# Shaping a minibinder for a probable redox protein

The target is a probable redox protein of the C_GCAxxG_C_C family, from the Terrabacteria group.

Target sequence: MLVEMMKKYRDKSKYDLSCSETMVYAANEAYDLHLDPNTFKALAPFSGGMWIEDVCGALTGSLAVLGIIFTNHVAHESEHLKALTLEFIEKFEAKLGSRNCAKLKENYRTEEEGCNSVIYAAGEVLDTIVVRELKTKK

Starting binder, 81 residues: SNERDARIEFAIFKYFLRKEAEEMEARGENLGLAALRRAILAEAERIENLEDQVRYKEEVFRENPEVLRRYEEFLDRMASA

Predicted complex (target, then binder):
Amino acid sequence: MLVEMMKKYRDKSKYDLSCSETMVYAANEAYDLHLDPNTFKALAPFSGGMWIEDVCGALTGSLAVLGIIFTNHVAHESEHLKALTLEFIEKFEAKLGSRNCAKLKENYRTEEEGCNSVIYAAGEVLDTIVVRELKTKK
Amino acid sequence: SNERDARIEFAIFKYFLRKEAEEMEARGENLGLAALRRAILAEAERIENLEDQVRYKEEVFRENPEVLRRYEEFLDRMASA
């Protein structure tokens, strides 16, 4: 469900969002999160791998979504969130071969799509974790 | 929070209904079941109150065991990708 919503926010005729911003905008609408507008601004600095082509914005944006959904008050009271964070990073890296913006651009970026395939792969991993966790909380 | 979880669960429920209807319509199969999913989805989209959303989803599953079975299969596929 996230990938369909990400395709909406990656439509350049309507939006001009980075990888990190796309993750949070798409999750907000797809999951009905009712996020404060300032929440999206917090993701802007993670664009372009923090502007230095380091940690991928699709990765950091996805971790922001996990934190929004699964943080219990603060990080140190959220042991389960730590486990979900580590799992996301592991699955992201296994699926794509890297966490690094420059390497992911080299492997996946195209003239027409940019890094959309990386964003959509991150969305699939995130959907999987979110759905599983909601099922098992019952 | 339980409220956030319930919102996400209702969003997934609506997504499931649409995807199932679209698949049935694309195949030209089970069009009566596709229409049922479209009708449930249309009502679900009119419900803004969270408690009413939870109650409606539970009512749909109680009245439509085949929808519940398909929903659980759908969740299993999403959670295991």
């Amino acid at each position: 469900m996230l990938v369909e919503m990400m395709k909406k926010y990656r439509d350049k005729s309507k939006y001009d969002l980075s990888c990190s911003e796309t993750m949070v905008y798409a999750a907000n609408e797809a999951y009905d999160l009712h996020l404060d507008p300032n929440t999206f601004k917090a993701l802007a600095p993670f664009s372009g791998g923090m502007w230095i082509e380091d940690v991928c914005g699709a990765l950091t944006g996805s971790l922001a979504v996990l934190g929004i959904i699964f943080t219990n008050h603060v990080a140190h009271e959220s042991e389960h969130l730590k486990a979900l964070t580590l799992e996301f990073i592991e699955k992201f890296e296994a699926k794509l071969g890297s966490r690094n913006c420059a390497k992911l651009k080299e492997n996946y970026r195209t003239e027409e799509e940019g890094c959309n395939s990386v964003i959509y792969a991150a969305g699939e991993v995130l959907d999987t974790i979110v759905v599983r966790e909601l099922k098992t909380k019952k | 929070s339980n409220e956030r979880d319930a919102r996400i669960e209702f969003a997934i429920f609506k997504y499931f209904l649409r995807k199932e209807a679209e698949e049935m319509e694309a195949r030209g199969e089970n069009l009566g079941l596709a229409a049922l999913r479209r009708a449930i989805l249309a009502e679900a989209e009119r419900i803004e109150n969270l408690e009413d959303q939870v109650r409606y989803k539970e009512e749909v599953f109680r009245e439509n065991p085949e929808v519940l079975r398909r929903y659980e299969e759908f969740l299993d596929r999403m959670a295991s990708a």

The target site has a nonpolar patch formed by Met1, Tyr31, Leu33, Ile69, Val131 and Leu134, along with acidic Glu4 and Asp32 and a lysine-rich tail. The binder meets it mainly through helices 1 and 4.

All structures and binding effects here are computed by a model rather than measured. Each step makes two substitutions in the baseline, the best design so far, so explanations for either alone are inferences. Substitutions carry forward only where stated.

## The ends of the binder

Step 1. What happens with A79P in helix 4 and A81V at the C terminus?

Prediction: The pair is expected to destabilize the complex greatly. Binder Ala79 rests against target Val131 and Arg132, whereas proline only grazes the surface, and Val81 finds no lasting partner. Proline may distort the end of the helix.

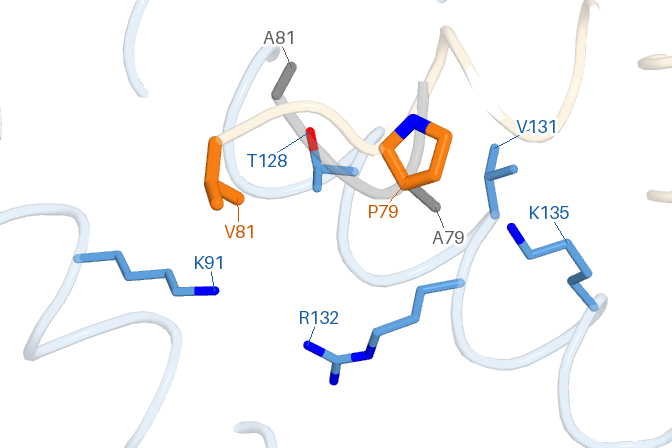
A79P and A81V near target Thr128, Val131 and Arg132, with old side chains gray, new ones orange and target residues blue. Each close-up shows one of several predicted models, with close polar atoms joined by dashes; the text follows the consensus of the predictions, so the two can differ.

Step 2. How do R4I and E9Q, early in helix 1, fare?

Prediction: This design is predicted to bind more tightly and becomes the baseline. Binder position 4 trades contacts with target Leu33 and Ile68 for Ile69, a good nonpolar match for isoleucine. Binder Gln9 hydrogen-bonds to the backbone of target Leu134, which glutamate hardly reached, and binder Arg7 gains hydrogen bonds to the backbone of target Asp32 and Leu33.

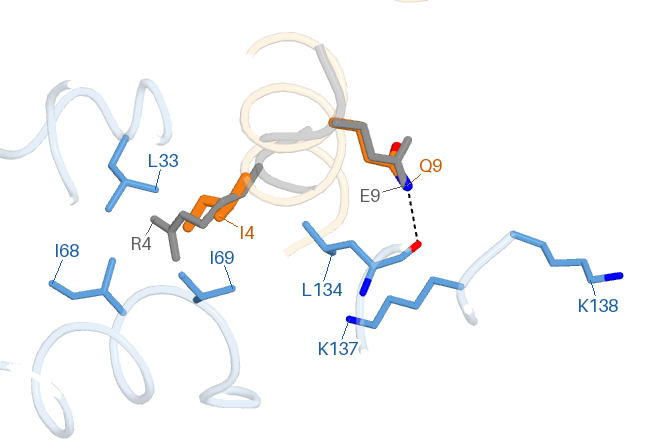
R4I and E9Q with target Leu33, Ile68, Ile69 and Leu134.

## The nonpolar patch and its borders

Step 3. What follows from K19M in helix 1 and L75D in helix 4?

Prediction: Much weaker binding is expected. Methionine loses binder Lys19's salt bridge to target Glu4. Aspartate keeps binder Leu75's contact with target Lys135 but loses Val131. Each new side chain seems poorly matched to the lost partner.

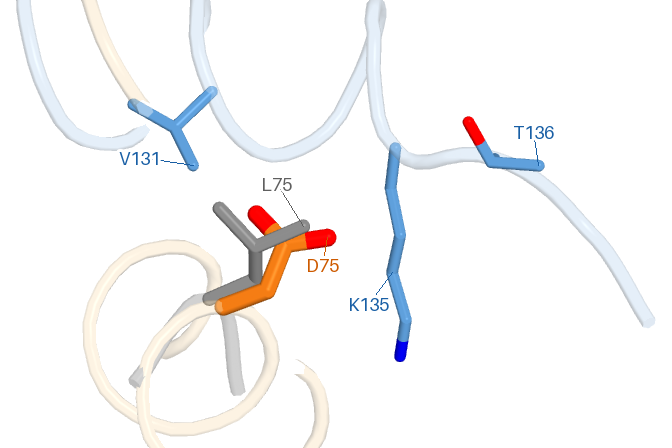
L75D beside target Val131 and Lys135.

Step 4. What about S1Y at the N terminus and I8V in helix 1?

Prediction: These substitutions are predicted to destabilize the complex. Binder Ile8 touches target Tyr31, Leu33, Ile69 and Leu134, while the shorter valine reaches only Tyr31 and Leu134, probably underfilling the space. Binder Tyr1 makes no stable contact.

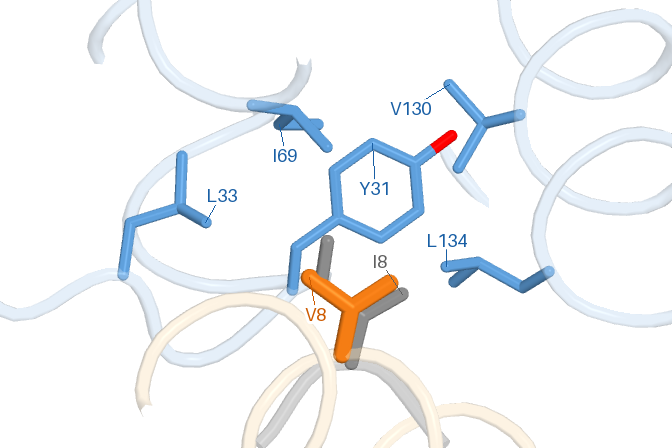
I8V among target Tyr31, Leu33, Ile69 and Leu134.

Step 5. How does I8N behave alongside D76W in helix 4?

Prediction: The modelled binding is far weaker. No reliable pose emerges, so the new contacts are unknown. Plausible costs are a polar asparagine facing the nonpolar patch and the loss of binder Asp76's salt bridge to target Lys135.

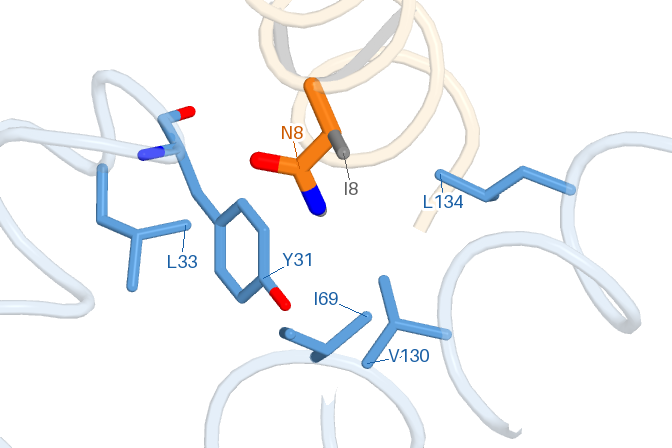
I8N laid onto the baseline's pose, among target Tyr31, Leu33, Ile69 and Leu134.

## Around target Asp32 and the tail

Step 6. What do Q9L and A11E do in helix 1?

Prediction: They are expected to stabilize the complex, and both join the baseline. Binder Leu9 gives up glutamine's hydrogen bond to lie against target Leu134, Lys137 and Lys138; lysine's long carbon chain can suit a nonpolar neighbor. Binder Glu11 keeps alanine's contact with target Tyr31 and adds Ala30 and Asp32. The broader packing may outweigh repulsion from that aspartate.

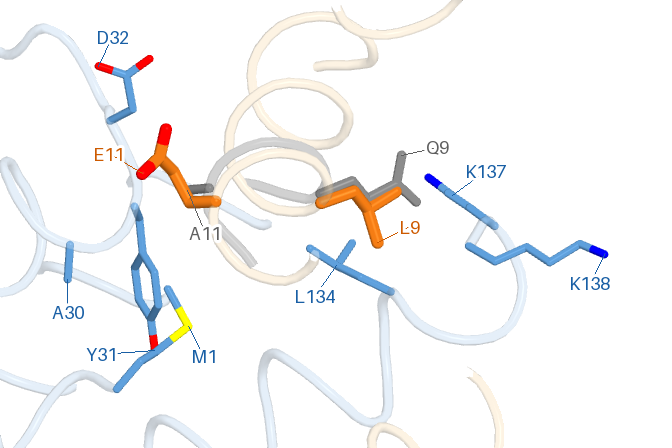
Q9L and A11E with target Ala30, Tyr31, Asp32, Leu134, Lys137 and Lys138.

Step 7. What if R7W in helix 1 accompanies L75P?

Prediction: The variant is predicted to bind much more weakly. Its placement is uncertain, but it removes both the arginine bonded to target Asp32's backbone and the leucine against target Val131 and Lys135. Proline may also disrupt helix 4.

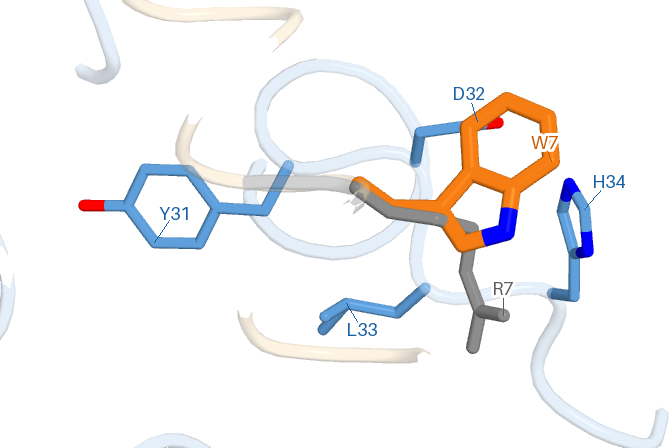
R7W laid onto the baseline's pose, near target Asp32 and His34.

Step 8. How does the complex respond to L9R and the loop substitution E48R?

Prediction: The modelled complex is destabilized. Binder Arg9 touches target Leu134 and bonds to its backbone, but loses leucine's contacts with target Lys137 and Lys138, perhaps through charge repulsion. Binder position 48 has no steady partner on the target either way.

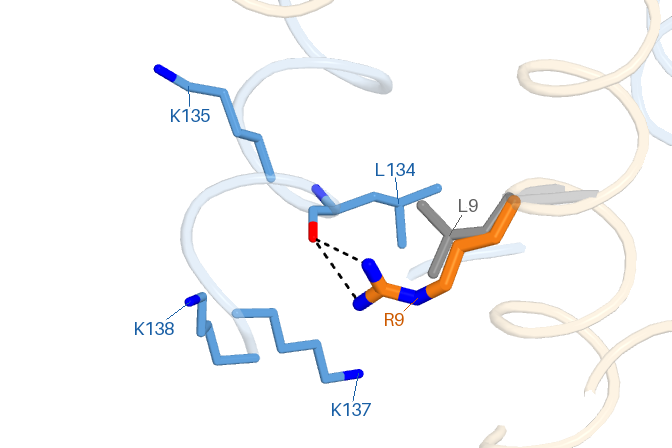
L9R beside target Leu134, Lys137 and Lys138.

Step 9. What comes of reversing two charges with R7E and D76R?

Prediction: A large destabilization is expected. With no dependable pose, only the baseline's geometry offers a clue: binder Glu7 would face target Asp32, and binder Arg76 would face target Lys135, pairing like charges at both sites.

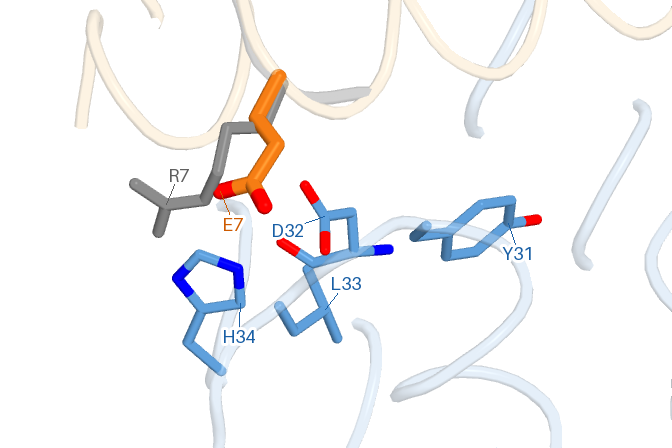
R7E laid onto the baseline's pose, near target Asp32 and His34.

## Along helices 1 and 4

Step 10. Where do K19N and A79F lead?

Prediction: This pair is predicted to make binding far weaker. Binder Asn19 loses the salt bridge to target Glu4. Binder Phe79 keeps target Val131 but trades Arg132 and Lys135 for Asp127, while binder Leu75 loses its own contact with Val131. The bulky ring may displace helix 4.

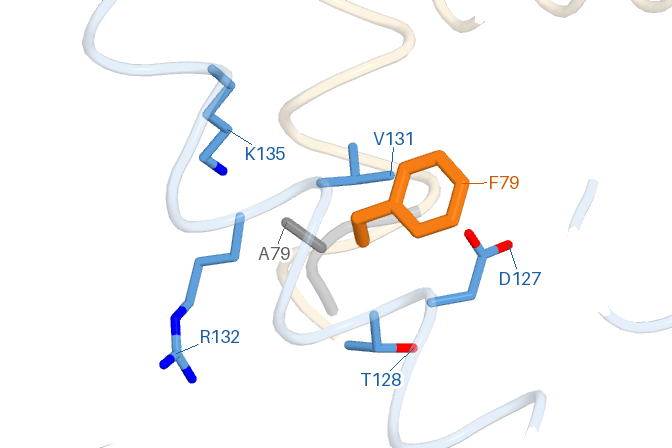
A79F among target Asp127, Val131, Arg132 and Lys135.

Step 11. What is the effect of R7Y with K19R?

Prediction: The computed complex is strongly destabilized. Its arrangement is unresolved, so contacts cannot explain the result. Binder position 19 stays positive, which casts some suspicion on replacing Arg7, though either substitution could be responsible.

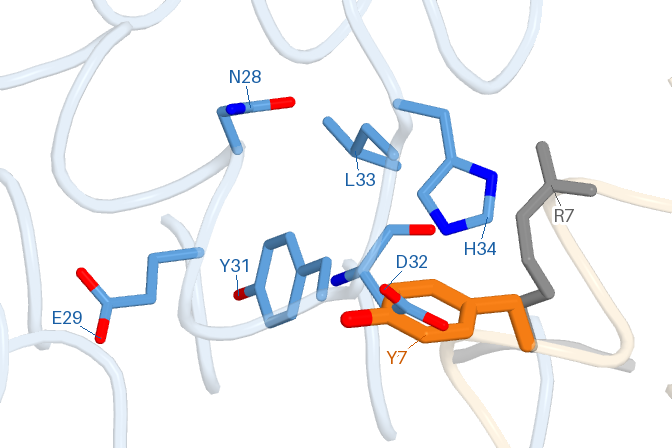
R7Y laid onto the baseline's pose, near target Tyr31, Asp32 and His34.

Step 12. How do D5G and R7H fare in helix 1?

Prediction: The design is expected to bind much more weakly. Glycine loses binder Asp5's salt bridge to target Lys137 and scarcely meets Leu134. Binder His7 only brushes target Asp32, without arginine's hydrogen bond. Both replacements may lack the necessary reach.

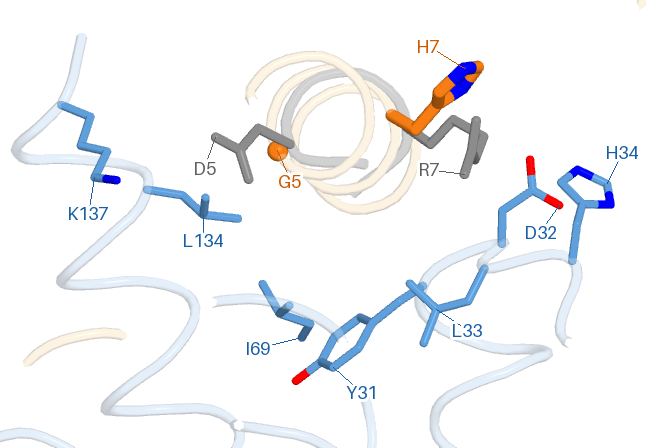
D5G and R7H with target Asp32, Leu134 and Lys137.

Step 13. What about M78N and A79E, neighbors in helix 4?

Prediction: They are predicted to destabilize the complex severely. Binder Glu79 gains a salt bridge to target Lys135, but binder positions 75 and 79 lose target Val131, and Asn78 only skims that valine where methionine packed. The new charge pair apparently cannot replace this nonpolar cover.

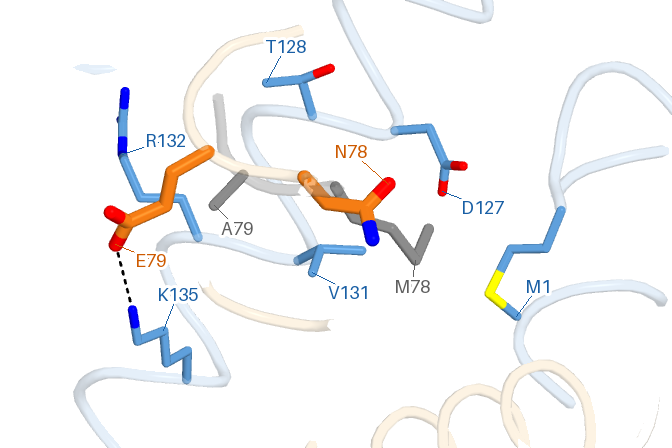
M78N and A79E near target Thr128, Val131, Arg132 and Lys135.

Step 14. What do L9E and I12Y bring to helix 1?

Prediction: Weaker binding is expected. Binder Tyr12 keeps isoleucine's contact with target Met1, adds Tyr31, Val131 and Leu134, and hydrogen-bonds to Asp127. Binder Glu9 keeps target Leu134 and swaps leucine's packing against the lysines for a salt bridge to Lys138. These contacts look favorable and do not readily explain the result.

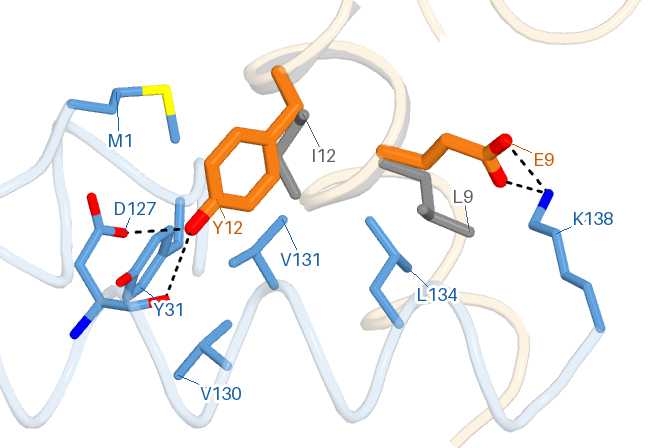
L9E and I12Y with target Met1, Tyr31, Asp127, Leu134 and Lys138.

Step 15. What happens when helix 4 takes L75K and S80D?

Prediction: The variant is modelled as binding far more weakly, with no trustworthy pose. Binder Ser80 had little contact to lose, so the likelier cost is a charged lysine replacing Leu75 beside target Val131 and Lys135.

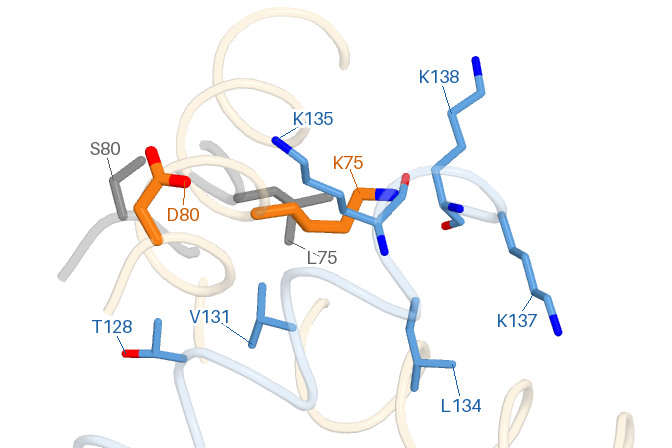
L75K and S80D laid onto the baseline's pose, near target Thr128, Val131 and Lys135.

Step 16. How does L9A combine with M78F?

Prediction: Together they are expected to destabilize the complex greatly. The binder cannot be placed with confidence. Alanine may be too short to cover the target's tail, and a rigid ring may fit target Val131 less well than flexible methionine.

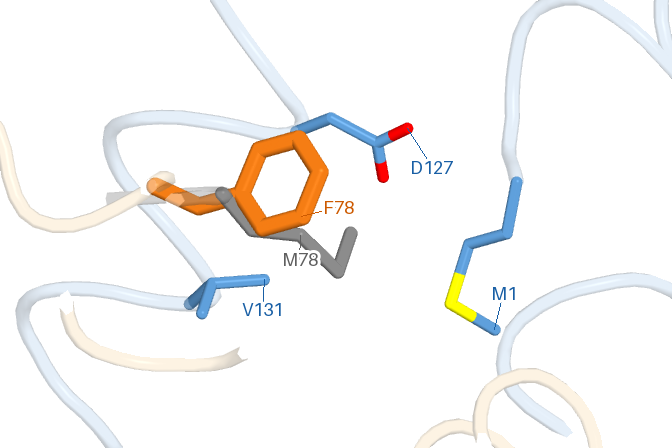
M78F laid onto the baseline's pose, near target Met1, Asp127 and Val131.

Step 17. What results from R7T and A79W?

Prediction: Computed binding is much weaker, and the pose is uncertain. Threonine probably cannot reach target Asp32's backbone as arginine does, while tryptophan may crowd target Val131, Arg132 and Lys135 where alanine fits.

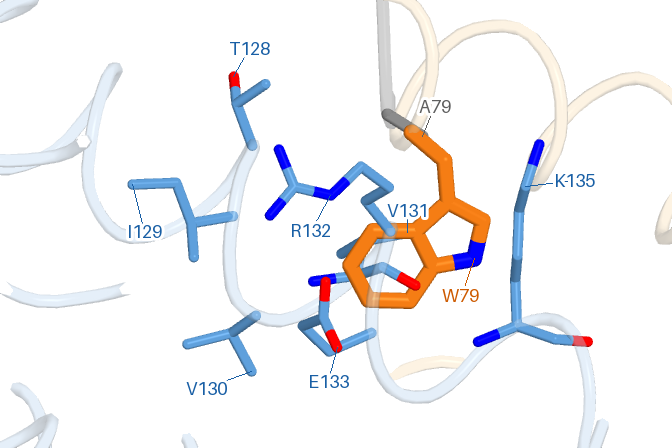
A79W laid onto the baseline's pose, among target Val131, Arg132 and Lys135.

## The ends of the target

Step 18. What do R18F in helix 1 and K57V in helix 3 do?

Prediction: The design is predicted to bind more weakly. Binder Arg18's salt bridge to target Glu4 disappears, as does binder Lys57's hydrogen bond to target Lys138's backbone. Neither nonpolar replacement finds a lasting partner, and a new hydrogen bond from binder Tyr15 to target Glu4 apparently does not compensate.

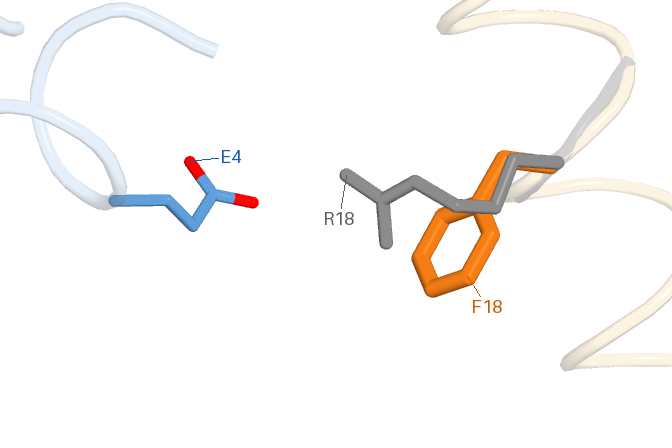
R18F with target Glu4.

## What the target wants

The best design overall comes from step 6 and differs from the start by R4I, E9L (by way of glutamine) and A11E. It is predicted to bind more tightly than the start, with a confidently modelled interface.

Final sequence: SNEIDARILFEIFKYFLRKEAEEMEARGENLGLAALRRAILAEAERIENLEDQVRYKEEVFRENPEVLRRYEEFLDRMASA

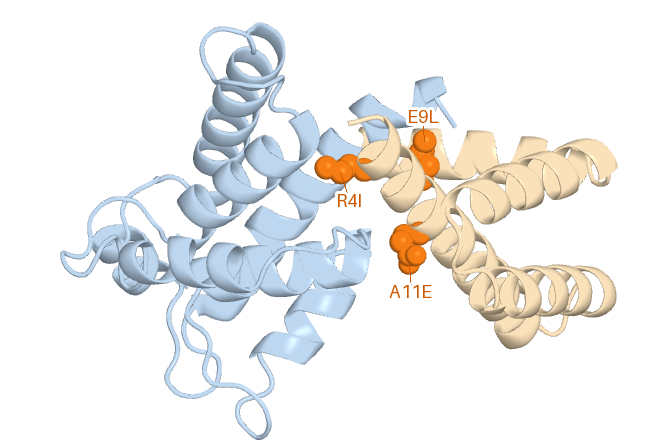
The final complex, with the target pale blue, the binder pale orange and side chains that differ from the start as orange spheres.

The predictions favor nonpolar packing from two binder helices, though paired substitutions leave each residue's share uncertain. On helix 1, Ile8 fills the target's nonpolar patch, Ile4 meets target Ile69, and Leu9 lies along the target's tail, while Glu11 extends contact around target Tyr31. On helix 4, Leu75, flexible Met78 and small Ala79 cover target Val131.

Around this core, they favor keeping binder Arg7 at target Asp32's backbone and matching charges: binder Asp5 with target Lys137, binder Asp76 with target Lys135, and binder Arg18 and Lys19 with target Glu4. They disfavor designs that replace Arg7, shorten Ile8 or make it polar, put proline in helix 4, enlarge Ala79, or give up packing against target Val131, even for a new salt bridge.